Researcher: The target is competence protein ComFB from an unclassified Spirochaetota bacterium: MGLEDKYDLEKLRNRTMELVLKKIEKLMEERDDFCKCENCILDLVAYTLNHVKPFYMTSLLGPLDGGKKEKRIELEIDLAIKGGLKRIKEHPHHEDNKNISKYD

The starting binder is this nanobody: QWQLVESGGGLVQAGGSLRLSCTASGFTGEPILMGWYRQTAGNEREWVAFILELGTAGYADSVKGRFTISRDNAKNTVYLQMNSLKPEDTAVYYCAATQVILRSGPYQVVRYWGQGTPVTVSS

The predicted pose of the binder on its target:
């Protein structure tokens, strides 16, 4: 029985992951120049997450630094997304329909 | 312990409609997406549709315009509305939940599967 069985881990938030997912979802709505199949989207998410630092927090009120840390993370995310879009363009994953690629 | 329970499969005539449901429970964190796959005998599972937490969806070309995926986060339930069904849509349909986890090293993508619900479309 681990910590997740004893405590409400929903209160432990990975803010970087939340921002990445929101930005990629918005990108999917705004642009049509990349593949939006499940495997390509998962490749983009995983690449992006692995090129930015996680930021865990427990506050429901948000960061006390006026959002300064969050703005720096958003810049890193934008750069990581640019790299991820290039990667899925060069190494598309949509032919398989069934596989999740390994991510680094 | 987590579960994914599909329901709503059955027999339907070509041109008909069917609505599949998948209820998720027991997951420690929120899945980043949920989706549907289908499998015919002797073949690998084929992706059908996914939906992200905020409702953005993606579809396989073979089902675009006929299938609609939706999500009720309050019920932890994902639906697949299947319209204009064809005999080629006959398959066992599986719900899937995808999580991104950080164990050691890089983030890993992990997919969890339901037990499947059979759909038969007669000509």
């Amino acid at each position: 029985m681990g910590l997740e069985d004893k405590y409400d881990l929903e209160k432990l938030r990975n803010r970087t992951m939340e921002l990445v997912l929101k930005k990629i979802e918005k990108l999917m709505e705004e642009r049509d120049d990349f593949c939006k199949c499940e495997n390509c989207i998962l490749d983009l998410v995983a690449y992006t997450l692995n090129h930015v630092k996680p930021f865990y927090m427990t506050s429901l009120l948000g960061p006390l630094d006026g959002g300064k840390k969050e703005k720096r993370i958003e810049l890193e995310i934008d750069l990581a997304i640019k790299g991820g879009l290039k990667r899925i363009k060069e190494h598309p994953h949509h032919e398989d329909n069934k596989n999740i690629s390994k991510y680094d | 312990q987590w579960q994914l329970v599909e329901s709503g499969g059955g027999l339907v005539q070509a041109g008909g409609s069917l609505r599949l449901s998948c209820t998720a429970s027991g997951f420690t964190g929120e899945p980043i997406l949920m989706g549907w796959y289908r499998q015919t005998a002797g073949n690998e599972r084929e992706w059908v549709a996914f939906i992200l937490e905020l409702g953005t969806a993606g579809y396989a070309d073979s089902v675009k315009g006929r299938f609609t995926i939706s999500r009720d986060n309050a019920k932890n339930t994902v639906y697949l509305q299947m319209n204009s069904l064809k005999p080629e849509d006959t398959a066992v349909y599986y719900c899937a939940a995808t999580q991104v986890i950080l164990r050691s090293g890089p983030y890993q993508v992990v997919r969890y599967w339901g037990q499947g619900t059979p759909v038969t479309v007669s000509s």

How does it sit?

Modeller: Nothing here is measured in a lab: the structures are computed, and each effect is judged from the predicted interface. Numbering runs sequentially along each chain, without an antibody scheme.

The binder lies mostly against helices. Its framework Tyr37 hydrogen-bonds to target Glu38, which also forms a salt bridge with CDR3 Arg111. CDR2 covers target Glu25 and Met28, while CDR3 reaches target Met17, Leu49 and Asn50.

Researcher: Before I order the binder swap L33R, does it hurt binding?

Modeller: Yes, predicted binding suffers badly. Leu33 in CDR1 rests against target Glu38 and Leu42, and with arginine the binder has no reliable placement. Despite the nearby acid, a long, charged side chain probably fits poorly against that leucine.

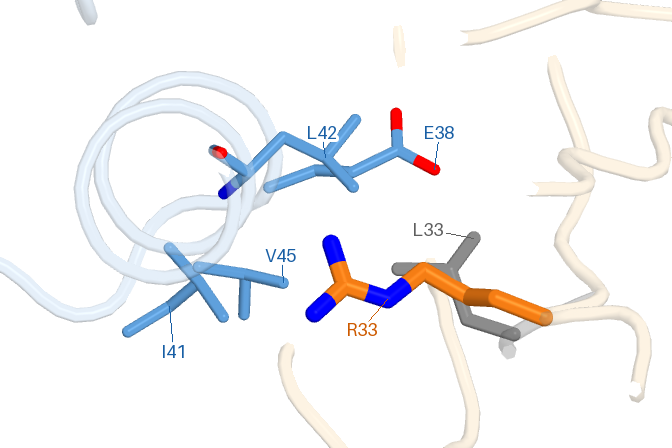
L33R overlaid on the earlier pose, with the old side chain gray, the new one orange, and target Glu38, Ile41, Leu42 and Val45 blue. In every panel, a dashed line is a polar contact in that particular model; the discussion ignores those that don't recur across predictions.

Researcher: Describe the effect of L52N with Y107L.

Modeller: Decline, and a large predicted one. CDR2 Leu52 touches target Glu25 and Met28. CDR3 Tyr107 lies against target Met17, Leu49 and Asn50, hydrogen-bonding to Asn14 and, through its backbone, Asn50. The variant has no convincing pose. Losing either the nonpolar leucine or the tyrosine ring could be responsible.

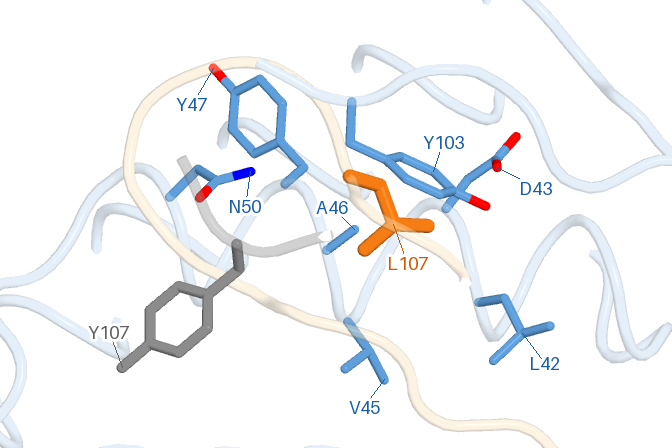
Y107L overlaid on the earlier pose, near target Ala46, Tyr47 and Asn50.

Researcher: Quick question: do I32Q and R111K together improve binding?

Modeller: No, the variant is predicted to bind far worse. CDR1 Ile32 meets target Leu21, while binder Arg111 pairs with target Glu38 and touches Ile100. Glutamine adds polarity, and lysine keeps the charge with less reach. Either might matter, but the new contacts are too uncertain to read.

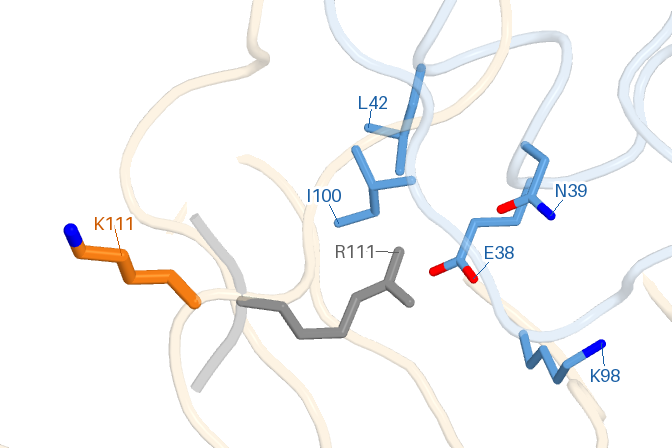
R111K overlaid on the earlier pose, near target Glu38, Asn39 and Ile100.

Researcher: Is it true that V100T would leave binding unaffected?

Modeller: No, modelled binding drops sharply. Val100 in CDR3 nestles against target Met17 and Leu49. Threonine is nearly the same size, yet no dependable pose remains, suggesting that this greasy patch tolerates a hydroxyl poorly.

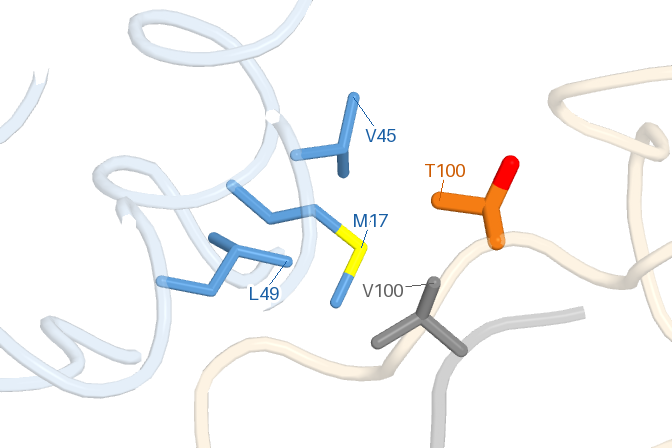
V100T overlaid on the earlier pose, with target Met17, Val45 and Leu49.

Researcher: Rank I32V plus I101V against the best design so far.

Modeller: The best design so far, still the starting one, is predicted to bind more strongly. Each swap removes a carbon, and the placement becomes uncertain. Binder Ile32 touches target Leu21, whereas CDR3 Ile101 has no consistent partner. Looser packing at Leu21 is plausible, but this trial cannot separate the swaps.

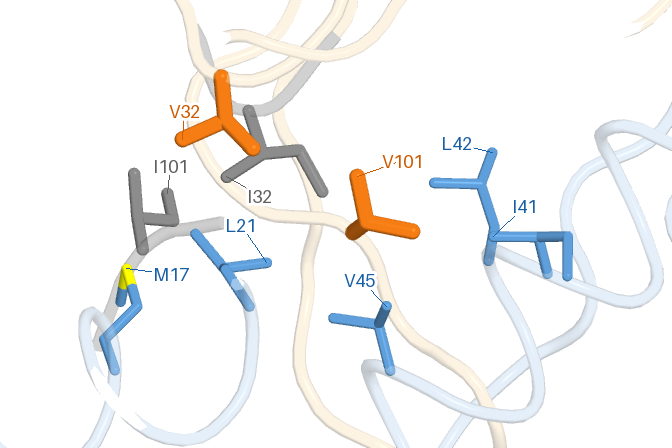
I32V and I101V overlaid on the earlier pose, with target Met17, Leu21 and Val45.

Researcher: Before I order L102W with P106R, does the pair hurt binding?

Modeller: No, it helps in the prediction, and both CDR3 swaps carry forward. Leu102 only grazes target Pro54 and Tyr56, and tryptophan finds no steady partner. Pro106 rests on target Asp104, whereas arginine just brushes Asn50. Framework Trp47 gains a hydrogen bond to target Glu38, but the local contacts don't explain the improvement.

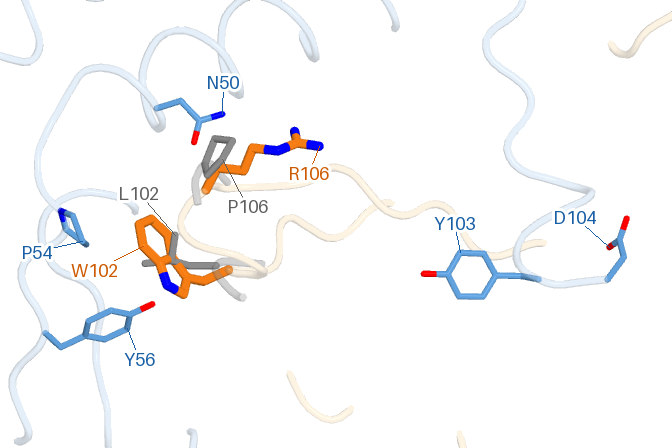
P106R and L102W, with target Asn50, Pro54, Tyr56 and Asp104.

Researcher: Give me a verdict on E53L.

Modeller: Improvement, as predicted binding goes, so it stays. CDR2 Glu53 skims target Glu25, and leucine lightly touches both that residue and Leu21. Removing a negative charge beside another may relieve repulsion. Binder Leu54 also gains target Lys22, and binder Trp102 and Tyr107 reach target Arg13, though the tyrosine loses its hydrogen bond to target Asn14.

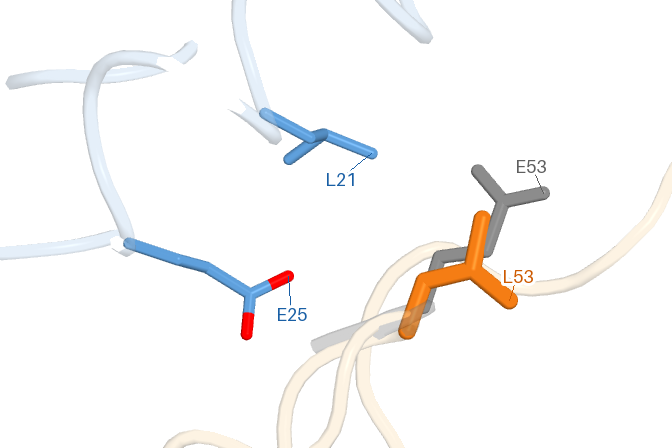
E53L, with target Leu21 and Glu25.

Researcher: Quickly, does V100Y make it bind better?

Modeller: No, computed binding is far worse. Tyrosine keeps valine's target partners, Met17 and Leu49, adds Leu42, Val45 and Ala46, and hydrogen-bonds to the Leu42 backbone. Binder Tyr107 regains target Asn14, but the packing on target Arg13 disappears, as does binder Trp47's hydrogen bond. The larger ring may unsettle the surrounding fit despite its extra contacts.

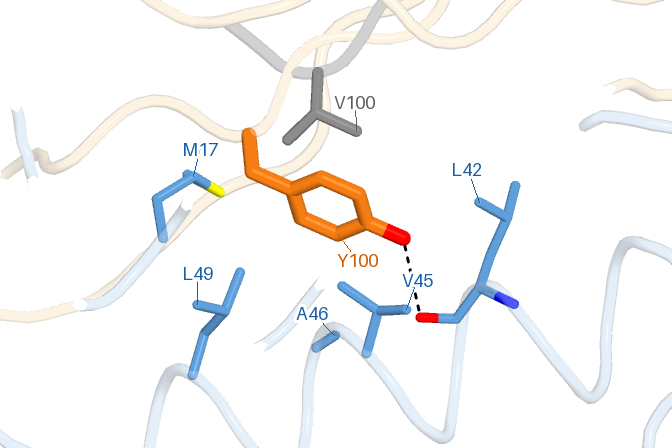
V100Y, with target Met17, Leu42, Val45, Ala46 and Leu49.

Researcher: Would F50Y with W102D leave binding unchanged?

Modeller: No, it is expected to fall steeply. CDR2 Phe50 sits against target Met28, Glu38 and Ile41. Tyrosine trades Ile41 for target Lys36 and Cys37, hydrogen-bonding to the lysine's backbone. Binder Asp102 loses the tryptophan's contact with target Arg13 and merely grazes Tyr56. Binder Trp47 again loses its hydrogen bond, and Tyr107 exchanges target Arg13 for Asn14. Lost packing from either swap could outweigh the new bonds.

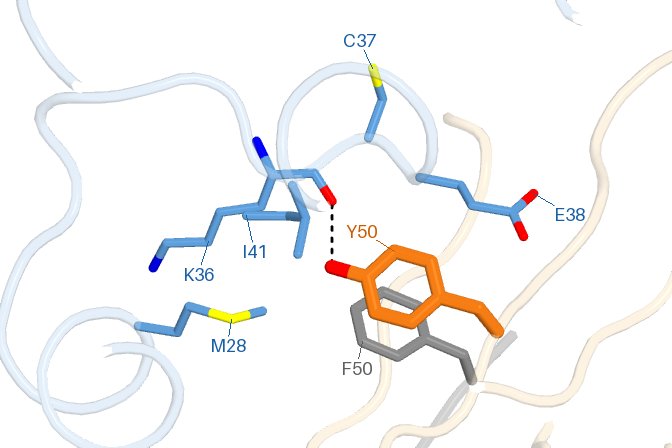
F50Y, with target Met28, Lys36, Cys37, Glu38 and Ile41.

Researcher: Which binds more strongly, L52R with R111K or the best design so far?

Modeller: The best design so far, by a wide predicted margin. There, binder Leu52 touches target Glu25 and binder Arg111 bridges to target Glu38. The variant cannot be placed with confidence. Positive charge near these acids seems insufficient by itself, although neither swap is isolated.

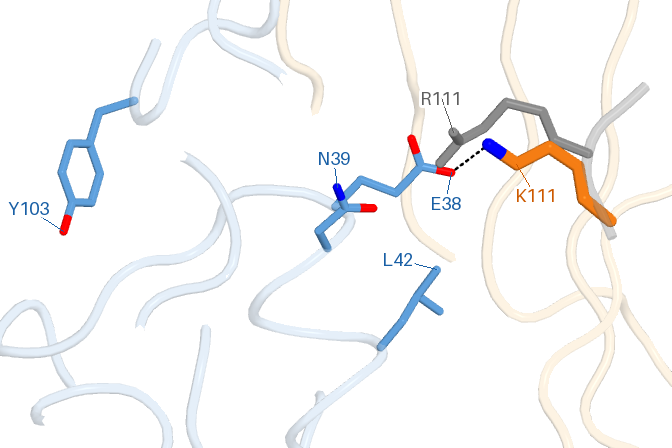
R111K, with target Glu38, Asn39, Leu42 and Tyr103.

Researcher: Before W102E with Y107N goes on the order sheet, does it hurt?

Modeller: Yes, modelled binding suffers greatly. Both binder rings lean on target Arg13, with Tyr107 also covering target Leu49 and Asn50. No trustworthy pose emerges without them. Smaller polar side chains probably cannot replace those broad surfaces, even though glutamate could in principle pair with arginine.

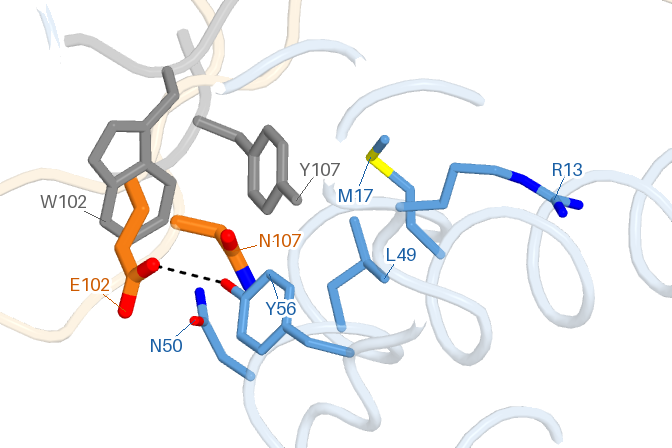
Y107N and W102E, with target Arg13, Leu49, Asn50 and Tyr56.

Researcher: What comes of L54F with V109I?

Modeller: Improvement in predicted binding, and both are kept. CDR2 Leu54 touches target Lys22 and Glu25. Phenylalanine extends along that helix to Glu18 and Leu21, retaining a backbone hydrogen bond to Glu25. In CDR3, Ile109 keeps valine's contact with target Ile100 and adds Ala46. Binder Leu52 gains target Ile41, while binder Tyr107 loses target Met17. Both larger side chains plausibly fill spare room, so neither gets sole credit.

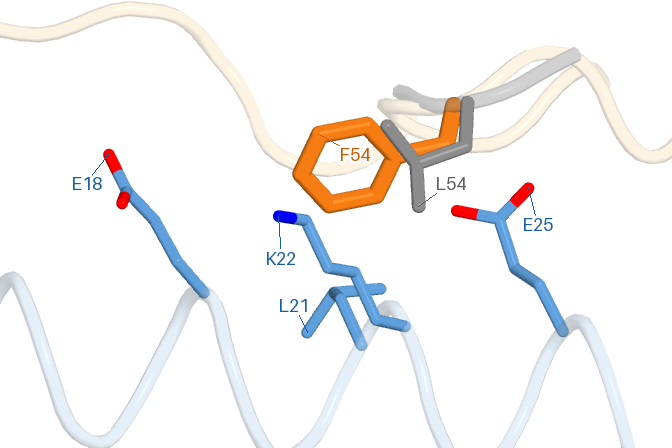
L54F, with target Glu18, Leu21, Lys22 and Glu25.

Researcher: Quick question: does F50W with L53A bind better?

Modeller: No, it is predicted to bind worse. Binder Phe50 now contacts target Met28, Cys37, Glu38 and Ile41, and tryptophan keeps only Met28 while adding target Tyr103. Binder Ala53 retains leucine's backbone bond to target Glu25. The pose shifts, separating binder Ile32 from target Met17 and costing binder Trp47 its hydrogen bond and its contact with target Cys37. The bigger ring may not fit, though alanine could contribute.

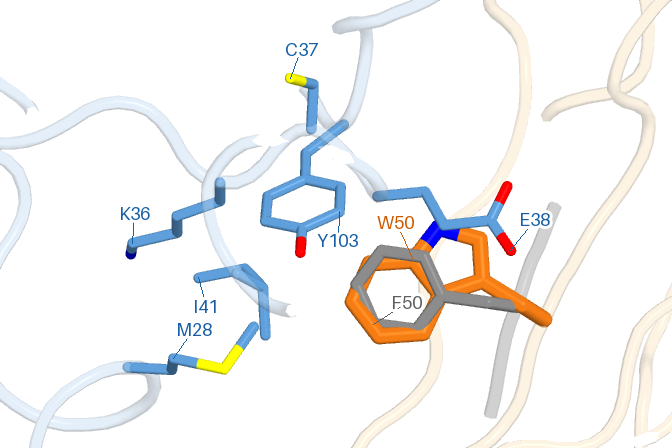
F50W, with target Met28, Cys37, Glu38, Ile41 and Tyr103.

Researcher: Is it true that F50K with F54H makes no difference?

Modeller: No, computed binding drops heavily. These binder phenylalanines cover the target patches around Met28 and Leu21 respectively, and the variant has no clear placement. Charged lysine and more polar histidine probably suit those surfaces poorly, though their shares are unknown.

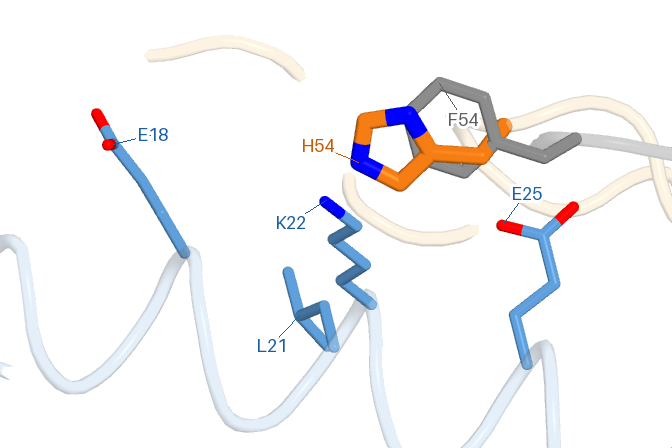
F54H, with target Glu18, Leu21, Lys22 and Glu25.

Researcher: Rank F54E against the best design so far.

Modeller: The best design so far is predicted to bind far more strongly. Glutamate loses the ring's contacts with target Glu18, Leu21 and Lys22, touching only Glu25. The pose shifts: hydrogen bonds to target Glu29 and Asn14 return, but binder Ile32, Leu52 and Trp102 each lose packing. Less nonpolar surface and repulsion from the target's glutamates are likely causes.

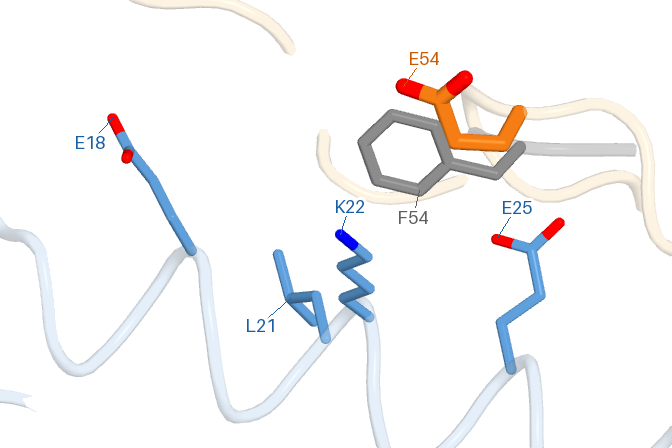
F54E, with target Glu18, Leu21, Lys22 and Glu25.

Researcher: Before I order V100E with Y107L, would binding suffer?

Modeller: Yes, severely, according to the prediction. Binder Val100 meets target Met17 and Leu49, and binder Tyr107 spans target Arg13, Leu49 and Asn50. The variant settles into no credible pose. A charge should be costly where even threonine fares poorly, but losing the ring may also matter.

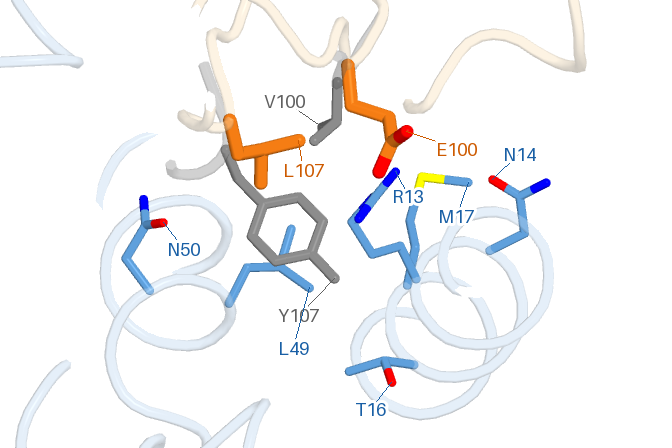
Y107L and V100E overlaid on the earlier pose, with target Arg13, Met17, Leu49 and Asn50.

Researcher: Which design is best overall?

Modeller: The one carrying E53L, L54F, L102W, P106R and V109I: QWQLVESGGGLVQAGGSLRLSCTASGFTGEPILMGWYRQTAGNEREWVAFILLFGTAGYADSVKGRFTISRDNAKNTVYLQMNSLKPEDTAVYYCAATQVIWRSGRYQIVRYWGQGTPVTVSS

Its predicted binding is far better than the starting design's, with moderate confidence in the interface.

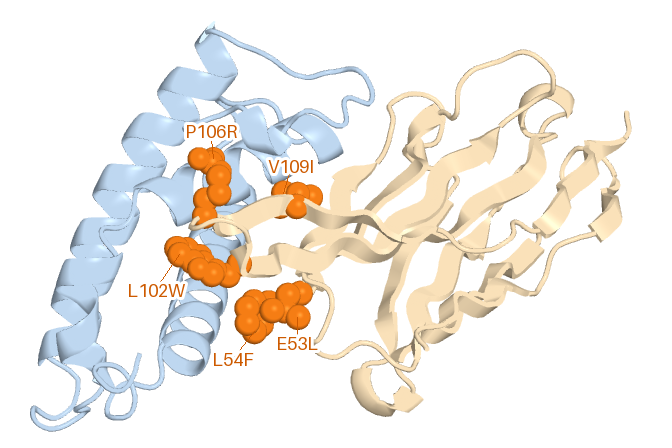
The whole final complex, with the target pale blue, the binder pale orange, and side chains that differ from the start as orange spheres.

Researcher: What does this target want from a binder?

Modeller: The predictions favor well-fitted nonpolar side chains around polar anchors. Target Glu38 takes hydrogen bonds from binder Tyr37 and Trp47 and a salt bridge from Arg111, while target Glu25 is held by the CDR2 backbone and binder Thr56.

Single swaps give the clearest preferences: binder Leu33 against target Leu42, small nonpolar Val100 against target Met17 and Leu49, and hydrophobic residues rather than acids at binder positions 53 and 54. Paired swaps suggest, less firmly, keeping the binder's aromatic Phe50, Phe54, Trp102 and Tyr107, its aliphatic Ile32, Leu52 and Ile109, and Arg111.

The predictions argue against putting charge or polarity on the greasy patches, and against extra bulk at binder position 100 and possibly 50, even when a larger side chain adds contacts.